# Editing a nanobody against ClpS

The target was ClpS, a bacterial adapter protein of the ATP-dependent Clp protease. The site was a helical surface with hydrophobic side chains interspersed with acidic ones.

Target sequence: MSSCTSCEVKDQTNTAQLPEWGKRYKVILLNDDVTTMDFVVMILLDVFLKSFDDAVELMFQIHYEGMGIAGVYVKEIAEAKQEQVRQLAAAAGFPLRCTLMQE

Starting nanobody: QVQLVESGGGLVQAGGSLRLSCAVSGRISSISIRGWFRQAPGKEREFVATIIWITGFALYADSVKGRFTISRDTAKNMVFLQMNSLKIEDTALYYCAVQEFERDPGGRVRRLKDYWGQGTQVTVSS

Predicted structure:
Amino acid sequence: MSSCTSCEVKDQTNTAQLPEWGKRYKVILLNDDVTTMDFVVMILLDVFLKSFDDAVELMFQIHYEGMGIAGVYVKEIAEAKQEQVRQLAAAAGFPLRCTLMQE
Amino acid sequence: QVQLVESGGGLVQAGGSLRLSCAVSGRISSISIRGWFRQAPGKEREFVATIIWITGFALYADSVKGRFTISRDTAKNMVFLQMNSLKIEDTALYYCAVQEFERDPGGRVRRLKDYWGQGTQVTVSS
């Protein structure tokens, strides 16, 4: 289990040593056979604010490896990102799954 | 081994159009990004447009949206930039570029090599 590499001062904590409120969650995108690669790139750009190169690399990882970690955040932010992905995928008609996993 | 050769640049009046071409010789993975960058005299190189090779998904800099179109011909291994409604500020040396990715033996995707052309000059006159 690896730690988050992009720790923000206010949101980055060592979950092994902190209360429940300080724990961080991986936001994970899962591959499926319907969601287009283009849509995944758009999500990574707009929701997770990746650079284009990083978004494409991660999209390929999701496509070929089955899943990818889009970011690591404290619980409230991770849930907001998950919900944002759900809303955008539903509006576009894609079954893209976004799950959370405690770091 | 891998070479990128741009063509189609030239002198054009403002409001005019040009089409840039980039021919890629050699083998590059289909999991790649290809695109166009430009550099005006005294300025840093800036992003213009990119296309994901296998899907055709395109992304544009805000300054060129609605005027420029990137496209590809996968059979000829070429990428194009159609530039319409050209402005004086579009004057620059335009570079074709490719970012290649690979799948390692473990199935992981990683960034590999990038490639750059020599550039083709676009000059927009009033």
């Amino acid at each position: 289990m690896s730690s988050c590499t992009s720790c923000e001062v206010k949101d980055q904590t060592n979950t092994a040593q902190l209360p429940e409120w300080g724990k961080r969650y991986k936001v994970i995108l899962l591959n499926d056979d319907v969601t287009t690669m283009d849509f995944v790139v758009m999500i990574l750009l707009d929701v997770f604010l990746k650079s284009f190169d990083d978004a494409v690399e991660l999209m390929f990882q999701i496509h070929y490896e089955g899943m990818g970690i889009a970011g690591v955040y404290v619980k409230e932010i991770a849930e907001a990102k998950q919900e944002q992905v759900r809303q955008l995928a539903a509006a576009a008609g894609f079954p893209l799954r976004c799950t959370l996993m405690q770091e | 081994q891998v070479q990128l050769v741009e063509s189609g640049g030239g002198l054009v009046q403002a409001g005019g159009s040009l089409r840039l071409s980039c021919a890629v010789s050699g083998r590059i993975s289909s999991i790649s990004i290809r695109g166009w960058f430009r550099q005006a005299p005294g300025k840093e190189r800036e992003f213009v447009a990119t296309i994901i090779w296998i899907t055709g998904f395109a992304l544009y800099a805000d300054s060129v949206k609605g005027r420029f179109t990137i496209s590809r011909d996968t059979a000829k291994n070429m990428v194009f930039l159609q530039m319409n409604s050209l402005k004086i500020e579009d004057t620059a040396l335009y570079y074709c570029a490719v970012q290649e990715f690979e799948r390692d033996p473990g199935g992981r995707v990683r960034r590999l090599k990038d490639y750059w052309g020599q550039g083709t000059q676009v000059t927009v006159s009033s």

Numbering runs sequentially along each chain and follows no antibody scheme. All structures and binding outcomes here were computed, and nothing was measured in the lab.

At the start, the nanobody's CDR1 and CDR2 lay against ClpS M37, V41, F52, V56 and F60, among others, while CDR3 reached the stretch from ClpS D53 to E65. Every edit was made in the nanobody, on the best design so far, called the baseline.

## I31M and D104N

Binder I31 rested against ClpS F60 and Y64, while binder D104 had no lasting contact. Predicted affinity after these edits stood far above that of the starting design, and this became the baseline.

M31 kept both aromatic partners, and its flexible side chain may have fitted them better. Binder R103 gained a salt bridge to ClpS E65, as binder R108 and V109 gave up some contacts. N104 stayed clear of the target, but its contribution could not be separated out.

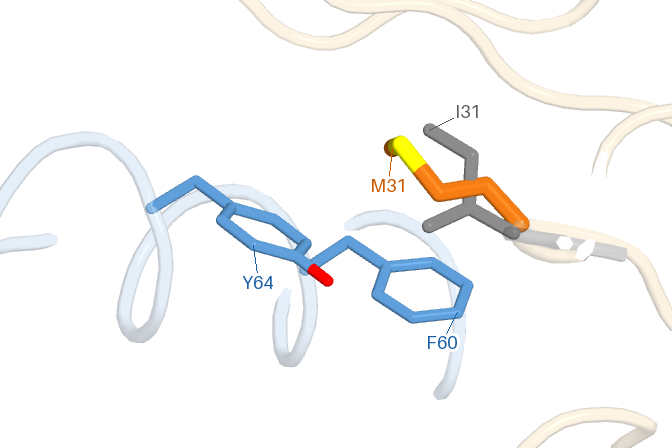
I31M beside ClpS F60 and Y64, with the old side chain gray, the new one orange and target residues blue. Here and below, any dashes link polar atoms that lie close in one sampled model; a bond that most other predictions lack is treated as absent in the text.

## S30E and I33T

Binder S30 had no regular partner, and I33 touched ClpS F52, D53 and V56. In the computational screen, the pair was predicted to leave binding about the same, so the baseline stayed.

T33 still met ClpS F52 and V56, and binder E30 found no partner. A smaller beta-branched side chain apparently sufficed at position 33.

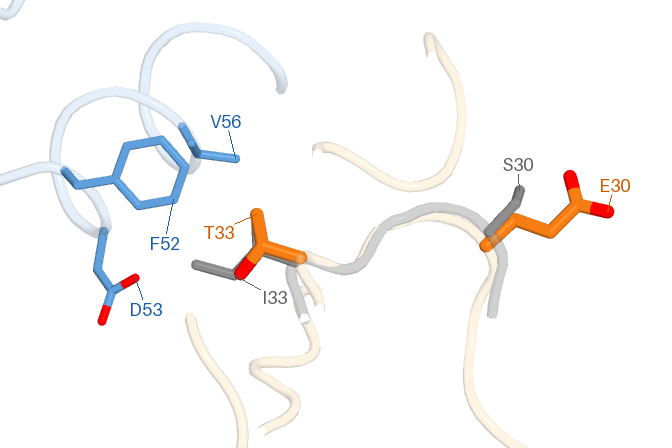
I33T and S30E, shown with ClpS F52, D53 and V56.

## T55H, R103N, R108Y and V109N

Binder T55 hydrogen-bonded to ClpS D38, and R103 engaged ClpS Y64 and E65. Binder R108 only grazed the target, while V109 lay against ClpS F60 and Q61. The computed binding call was a large loss, and the edits were dropped.

No reliable pose emerged. Disturbing a hydrogen bond, a salt bridge and a hydrophobic contact together may have been too much.

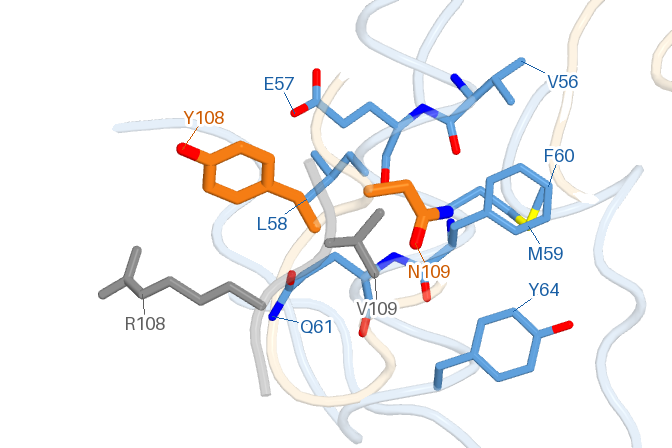
R108Y and V109N laid onto the baseline pose, near ClpS F60, Q61 and Y64.

## T55V, R103M and R111Y

All three binder residues had acidic partners: T55 had ClpS D38, R103 had ClpS E65, and R111 had ClpS D54 and E57. As a result of the edits, much predicted affinity was lost, and the baseline held.

The design could not be placed with confidence. None of the new side chains can form a salt bridge, and valine lacks threonine's hydroxyl, so lost polar pairing was a likely cause.

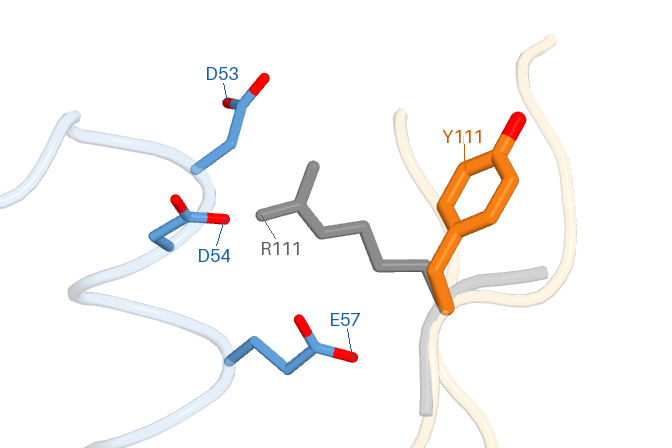
R111Y beside ClpS D53, D54 and E57.

## I52R and G107D

Binder I52 sat on ClpS F52 and V56, and binder G107 brushed ClpS Q61 and E65. The thing to know about this pair is that it greatly weakened the modelled interaction and was discarded.

The new contacts were uncertain. Either a charge in a hydrophobic patch or an aspartate near a target glutamate could have been responsible.

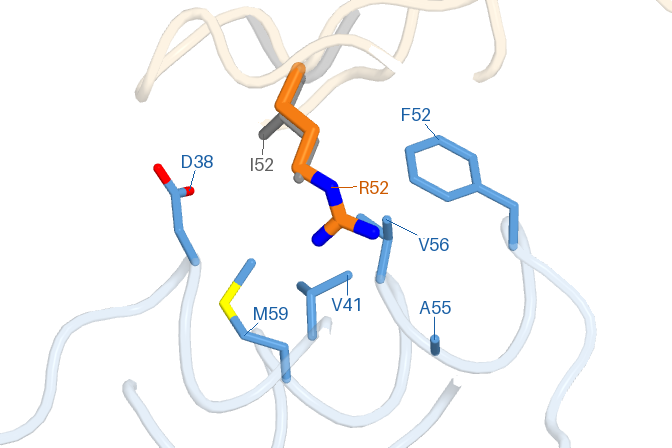
I52R laid onto the baseline pose, among ClpS V41, F52, V56 and M59.

## M31D, I33L and F101Y

Binder M31 touched ClpS F60 and Y64, I33 covered the area around ClpS F52, and F101 met ClpS V56, E57 and F60. This set underperformed the baseline by a wide predicted margin and was not kept.

There was no dependable structure to inspect. A carboxylate against aromatic rings looked suspect, though the altered branching or added hydroxyl may also have mattered.

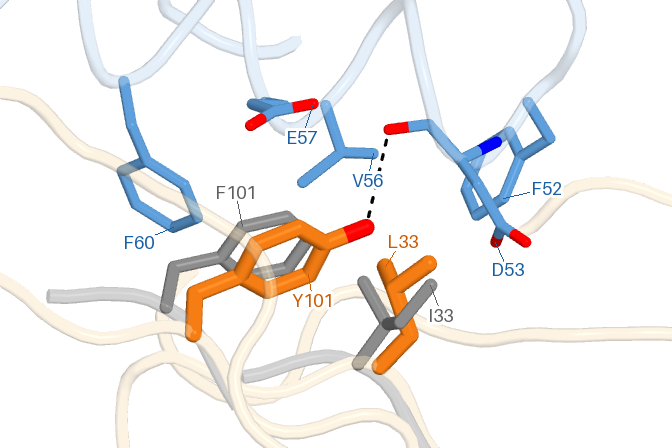
F101Y and I33L with ClpS F52, V56, E57 and F60.

## S32Y, I52Y, G107R and R111E

Binder S32 and G107 made glancing contacts, I52 leaned on ClpS F52 and V56, and R111 paired with ClpS D54 and E57. Expected affinity after the edits fell far below the baseline's, so they were set aside.

The pose was unresolved. Reversing a charge beside target acids probably hurt, and tyrosine may have crowded position 52.

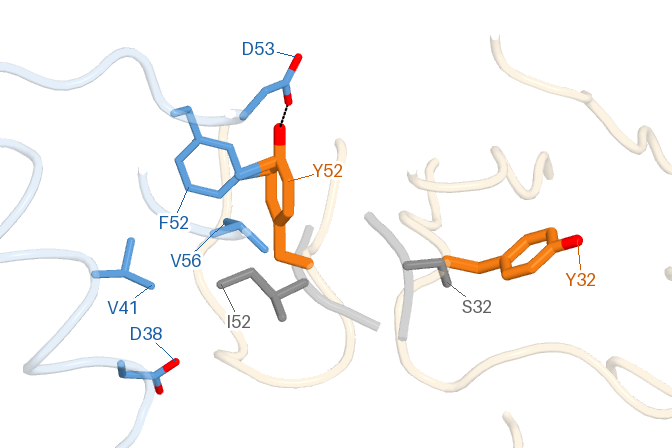
I52Y and S32Y with ClpS D38, V41, F52 and V56.

## Q99T and R111K

Binder Q99 had no stable contact, while R111 lay against ClpS D53 and formed salt bridges with ClpS D54 and E57. The screen predicted stronger binding, and this design became the baseline.

K111 moved its salt bridge to ClpS D53 and made a backbone hydrogen bond to ClpS E57. Binder T99 just reached ClpS D53. The new pairing may have suited the acidic cluster better, although it also came with binder D114 close to the like charge of ClpS D53.

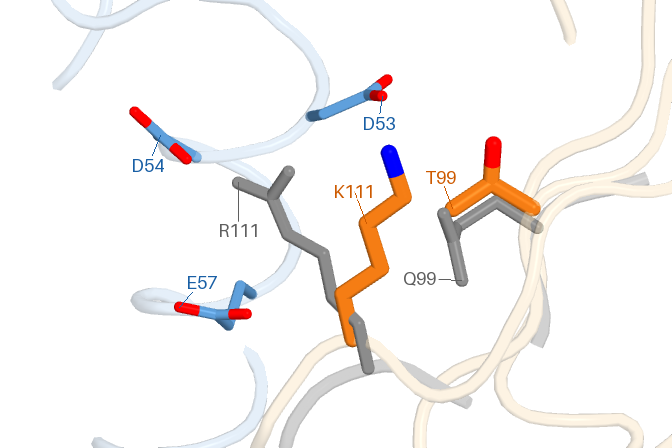
R111K and Q99T beside ClpS D53, D54 and E57.

## M31W, F57M and F101D

Binder M31 and F101 both touched ClpS F60, and binder F57 lay on ClpS D38 and M42. The predicted verdict on binding was a heavy loss, leaving the baseline in place.

No trustworthy complex was obtained. F101D plausibly contributed, since it replaced a packed ring with a negative charge near ClpS E57, but it was not tested alone.

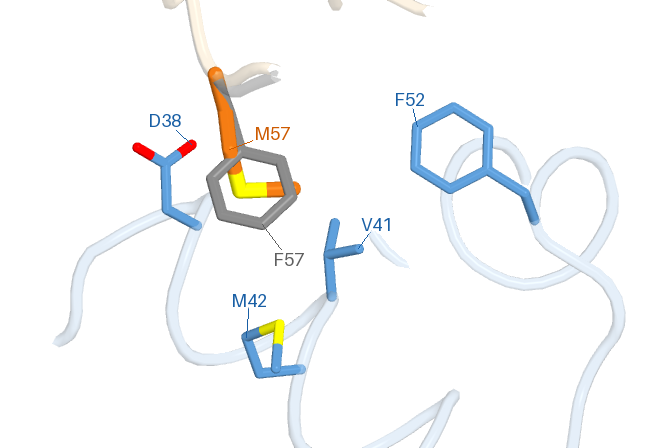
F57M laid onto the baseline pose, with ClpS D38, V41, M42 and F52.

## S32N, A58T, E102R and V109I

Binder S32 skimmed ClpS F60, binder A58 and E102 had no steady partners, and V109 contacted ClpS F60 and Q61. With these edits, predicted affinity was gained, and all four entered the baseline.

I109 kept valine's contacts, including the backbone hydrogen bond to ClpS Q61, and the other three gained none. Binder R103 shifted from ClpS Y64 toward E65. The contacts did not clearly explain the gain, though fuller packing or a more positive charge near the acidic site might have helped.

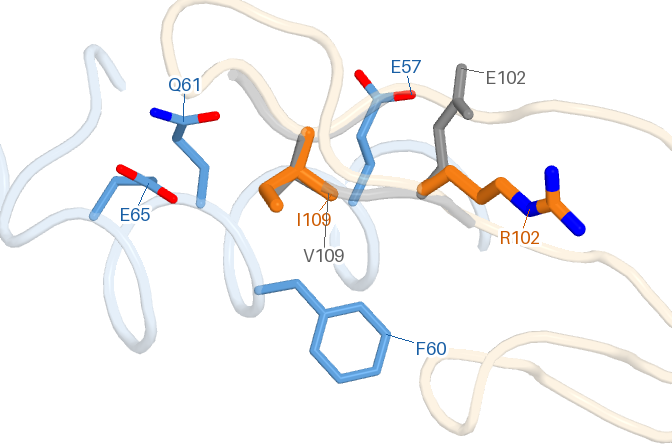
V109I and E102R with ClpS E57, F60, Q61 and E65.

## I33P and R110K

Binder I33 pressed against ClpS F52 and V56, whereas R110 hardly reached ClpS E57. This pair sharply weakened the modelled interaction and was dropped.

The binding geometry was uncertain. Proline restricts the backbone and removes an amide hydrogen, making it a likelier cause than the conservative lysine edit.

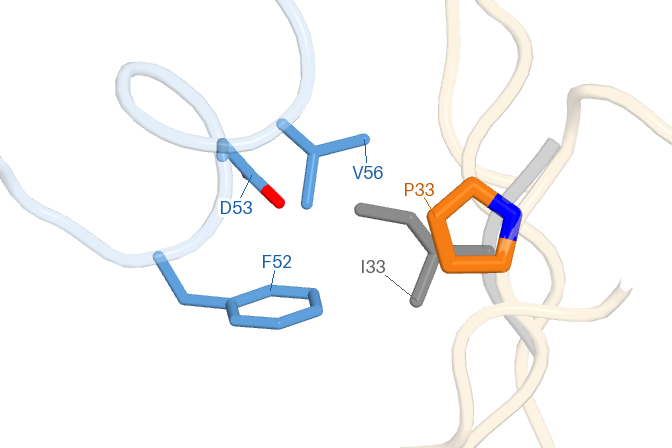
I33P beside ClpS F52, D53 and V56.

## I33L, F57R and I109L

Binder I33 touched ClpS F52 and V56, binder F57 spanned ClpS D38, V41, M42 and F52, and I109 met ClpS F60 and Q61. Against the baseline, this set did far worse in the prediction and was rejected.

No convincing pose was found. Arginine probably replaced the phenyl ring poorly on a mostly nonpolar surface, and both leucines changed the shape of packed side chains.

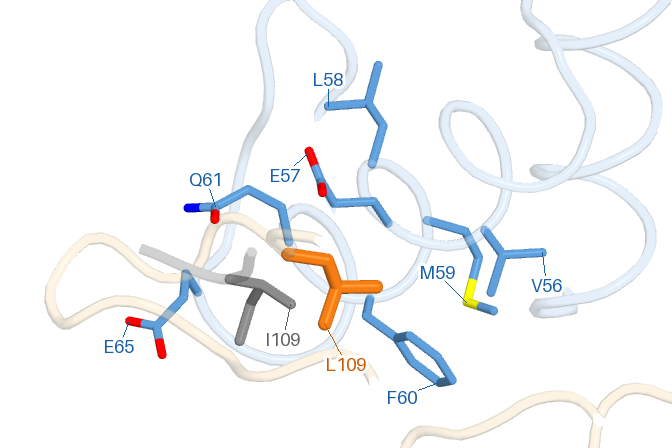
I109L laid onto the baseline pose, near ClpS F60, Q61 and E65.

## M31D and I52L

Binder M31 lay against ClpS F60 and Y64, and binder I52 against ClpS F52 and V56. Computed affinity afterward stood well below that of the baseline, a large drop, and neither edit was kept.

The nanobody took a different pose, with D31 off the target and L52 on ClpS V56 and F60. This suggested that aspartate suited the aromatic pair poorly, although leucine could also have driven the shift.

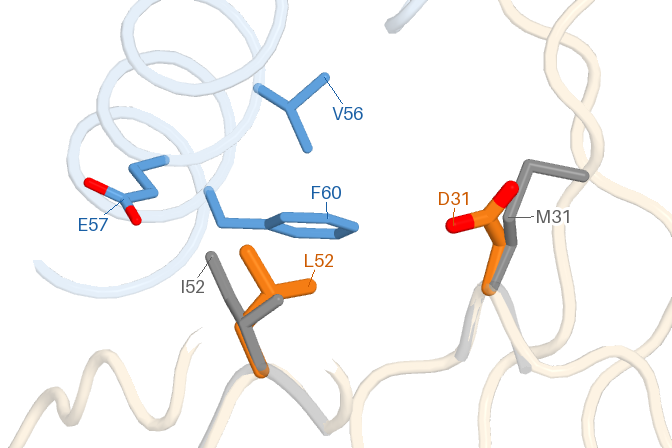
I52L and M31D with ClpS V56, E57 and F60, the old binder laid onto the new pose.

## M31V and N32I

Binder M31 contacted ClpS F60 and Y64, and its neighbor N32 lightly touched ClpS F60. The screen predicted much weaker binding, so the baseline remained.

The new contacts could not be read reliably. Valine may have been too short for the rings that isoleucine and methionine both reached, or I32 may have disturbed the loop.

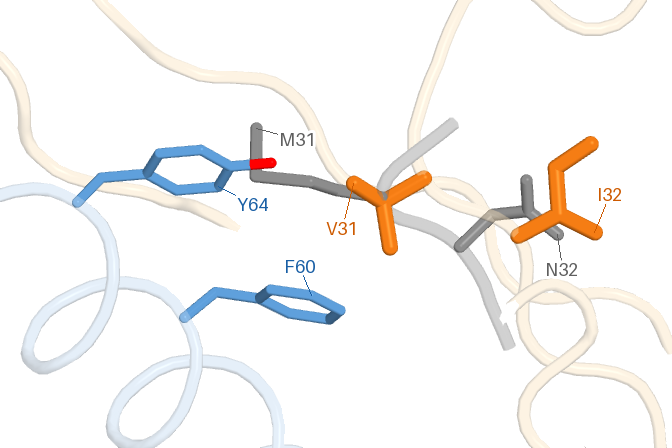
M31V and N32I beside ClpS F60 and Y64.

## I33T, T55K and R108Y

Binder I33 sat on ClpS F52 and V56, T55 touched ClpS M37 and hydrogen-bonded to ClpS D38, and R108 grazed ClpS Q61. The modelled binding call was a large loss, and the set was discarded.

K55 lost the hydrogen bond, T33 kept only ClpS V56, and Y108 stayed peripheral. Binder I52 moved onto ClpS M37 and F60, while binder F47 picked up ClpS F52. Because I33T had been tolerated earlier, T55K seemed the likeliest cause.

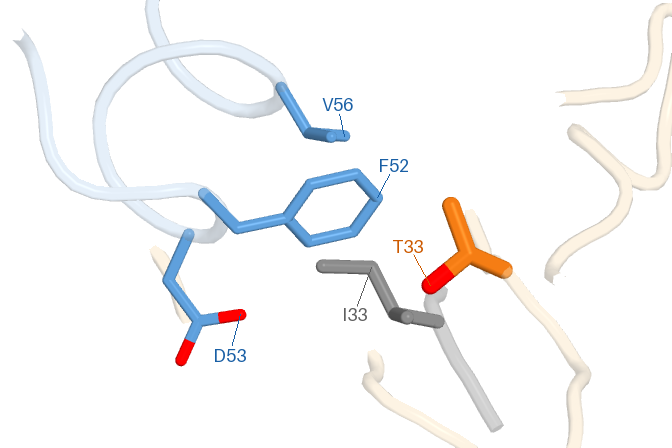
I33T with ClpS F52, D53 and V56.

## I33T, T50R and G107R

Binder I33 and T50 both touched ClpS F52, and G107 made a backbone hydrogen bond to ClpS Q61. As a result of these edits, predicted affinity rose, and all three were carried forward.

R50 kept its contact and added a salt bridge to ClpS D53. R107 kept the hydrogen bond and lay against ClpS E65, while T33 held ClpS F52 and V56. The arginines probably helped by reaching target acids without sacrificing existing contacts, though neither was tested alone.

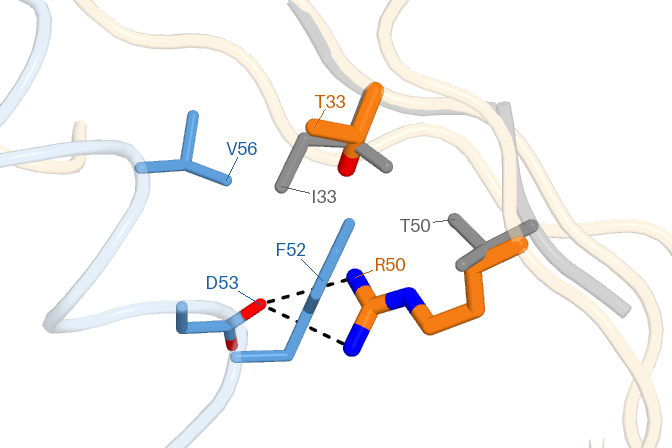
I33T and T50R beside ClpS F52, D53 and V56.

## I54K, L59S and R103H

Binder I54 rested on ClpS M37 and F60, L59 touched ClpS F52, and R103 paired with ClpS E65. The main point about this set is that it weakened the predicted interaction and was not kept.

K54 traded ClpS F60 for a hydrogen bond to ClpS Y64, and S59 still reached ClpS F52. H103 touched ClpS Y64 and replaced the salt bridge with a hydrogen bond. The new contacts apparently did not repay the lost nonpolar surface and charge pairing.

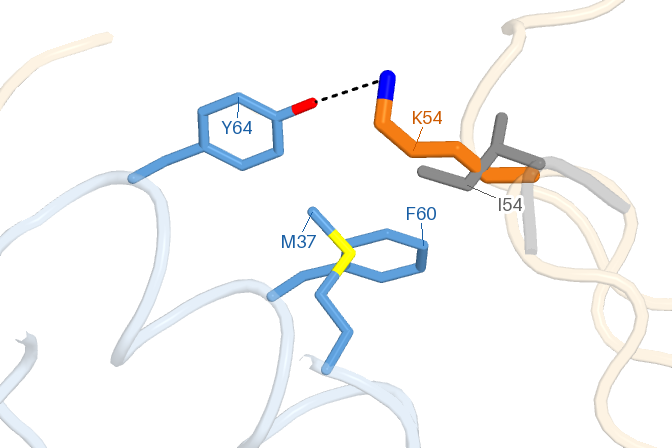
I54K with ClpS M37, F60 and Y64.

## T33G, I54R and L59I

Binder T33 and L59 shared ClpS F52, and binder I54 contacted ClpS M37 and F60. In the prediction, this set badly underperformed the baseline, which stayed.

The nanobody had no well-defined placement. Glycine removed a packing side chain and arginine put charge at a hydrophobic position, and either could have destabilized the interface.

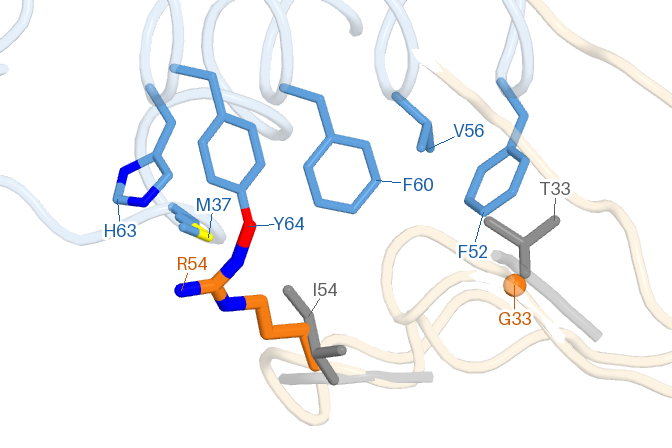
I54R and T33G with ClpS M37, F52, V56 and F60.

## I52Y, I54P, R107M and K111R

Binder I52 nestled among ClpS V41, F52, V56 and M59, and binder I54 met ClpS M37 and F60. R107 engaged ClpS Q61 and E65, and K111 engaged ClpS D53 and E57. Predicted affinity ended far below the baseline's, and the edits were dropped.

No reliable pose was available. Earlier baselines had accommodated arginine at 111, so suspicion fell more on the bulky tyrosine and rigid proline in CDR2.

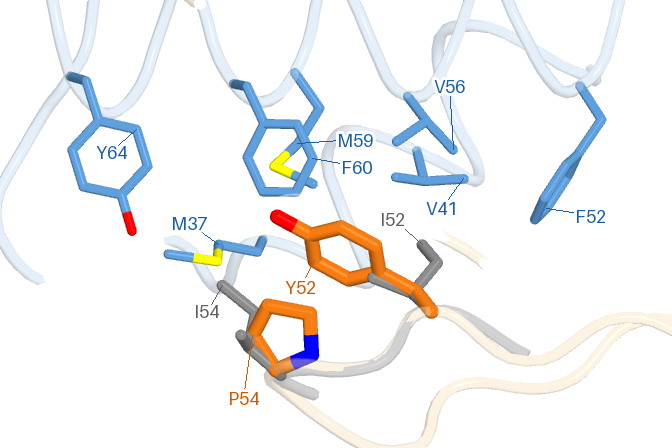
I52Y and I54P laid onto the baseline pose, with ClpS M37, V41, F52, V56, M59 and F60.

## The final design

The best design was the baseline reached with I33T, T50R and G107R. It also carried I31M, N104 in place of D104, Q99T, R111K, S32N, A58T, E102R and V109I. Its predicted binding was far better than the starting nanobody's, and its interface was modelled with confidence.

Final sequence: QVQLVESGGGLVQAGGSLRLSCAVSGRISSMNTRGWFRQAPGKEREFVARIIWITGFTLYADSVKGRFTISRDTAKNMVFLQMNSLKIEDTALYYCAVTEFRRNPGRRIRKLKDYWGQGTQVTVSS

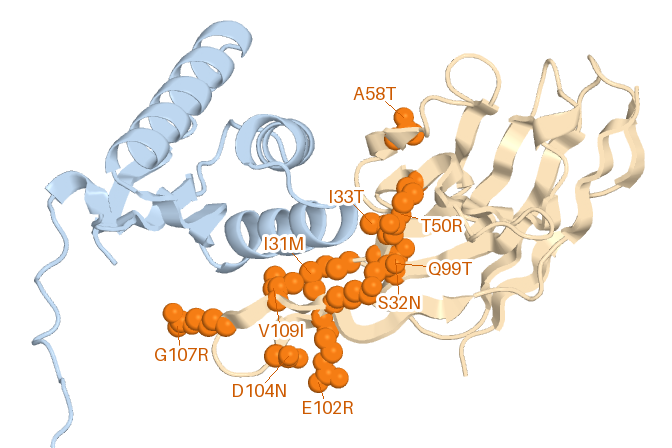
The final complex, with ClpS pale blue, the nanobody pale orange and side chains that differ from the start as orange spheres.

## What ClpS wants from a binder

The predictions favored a closely fitted hydrophobic center. Binder M31, F101 and I109 gathered around ClpS F60, while binder I52, I54, F57 and L59 covered the patch that includes ClpS M37, V41, F52 and V56. Binder position 33 accepted isoleucine or threonine, and threonine at 55 supplied a hydrogen bond to ClpS D38.

Around that center, they favored positive side chains facing the target's acids: binder R50 and K111 at ClpS D53, and binder R103 and R107 at ClpS E65.

They disfavored designs with charges at binder positions 31, 52, 54, 57 or 101, acids at 107 or 111, or a replacement for T55. Designs with proline at 33 or 54, glycine or leucine at 33, or tyrosine at 52 also fared poorly. Because the edits came in groups, these individual warnings are inferences. Overall, the predictions favored keeping the nonpolar packing intact and adding positive charge where it could reach an acid at the rim.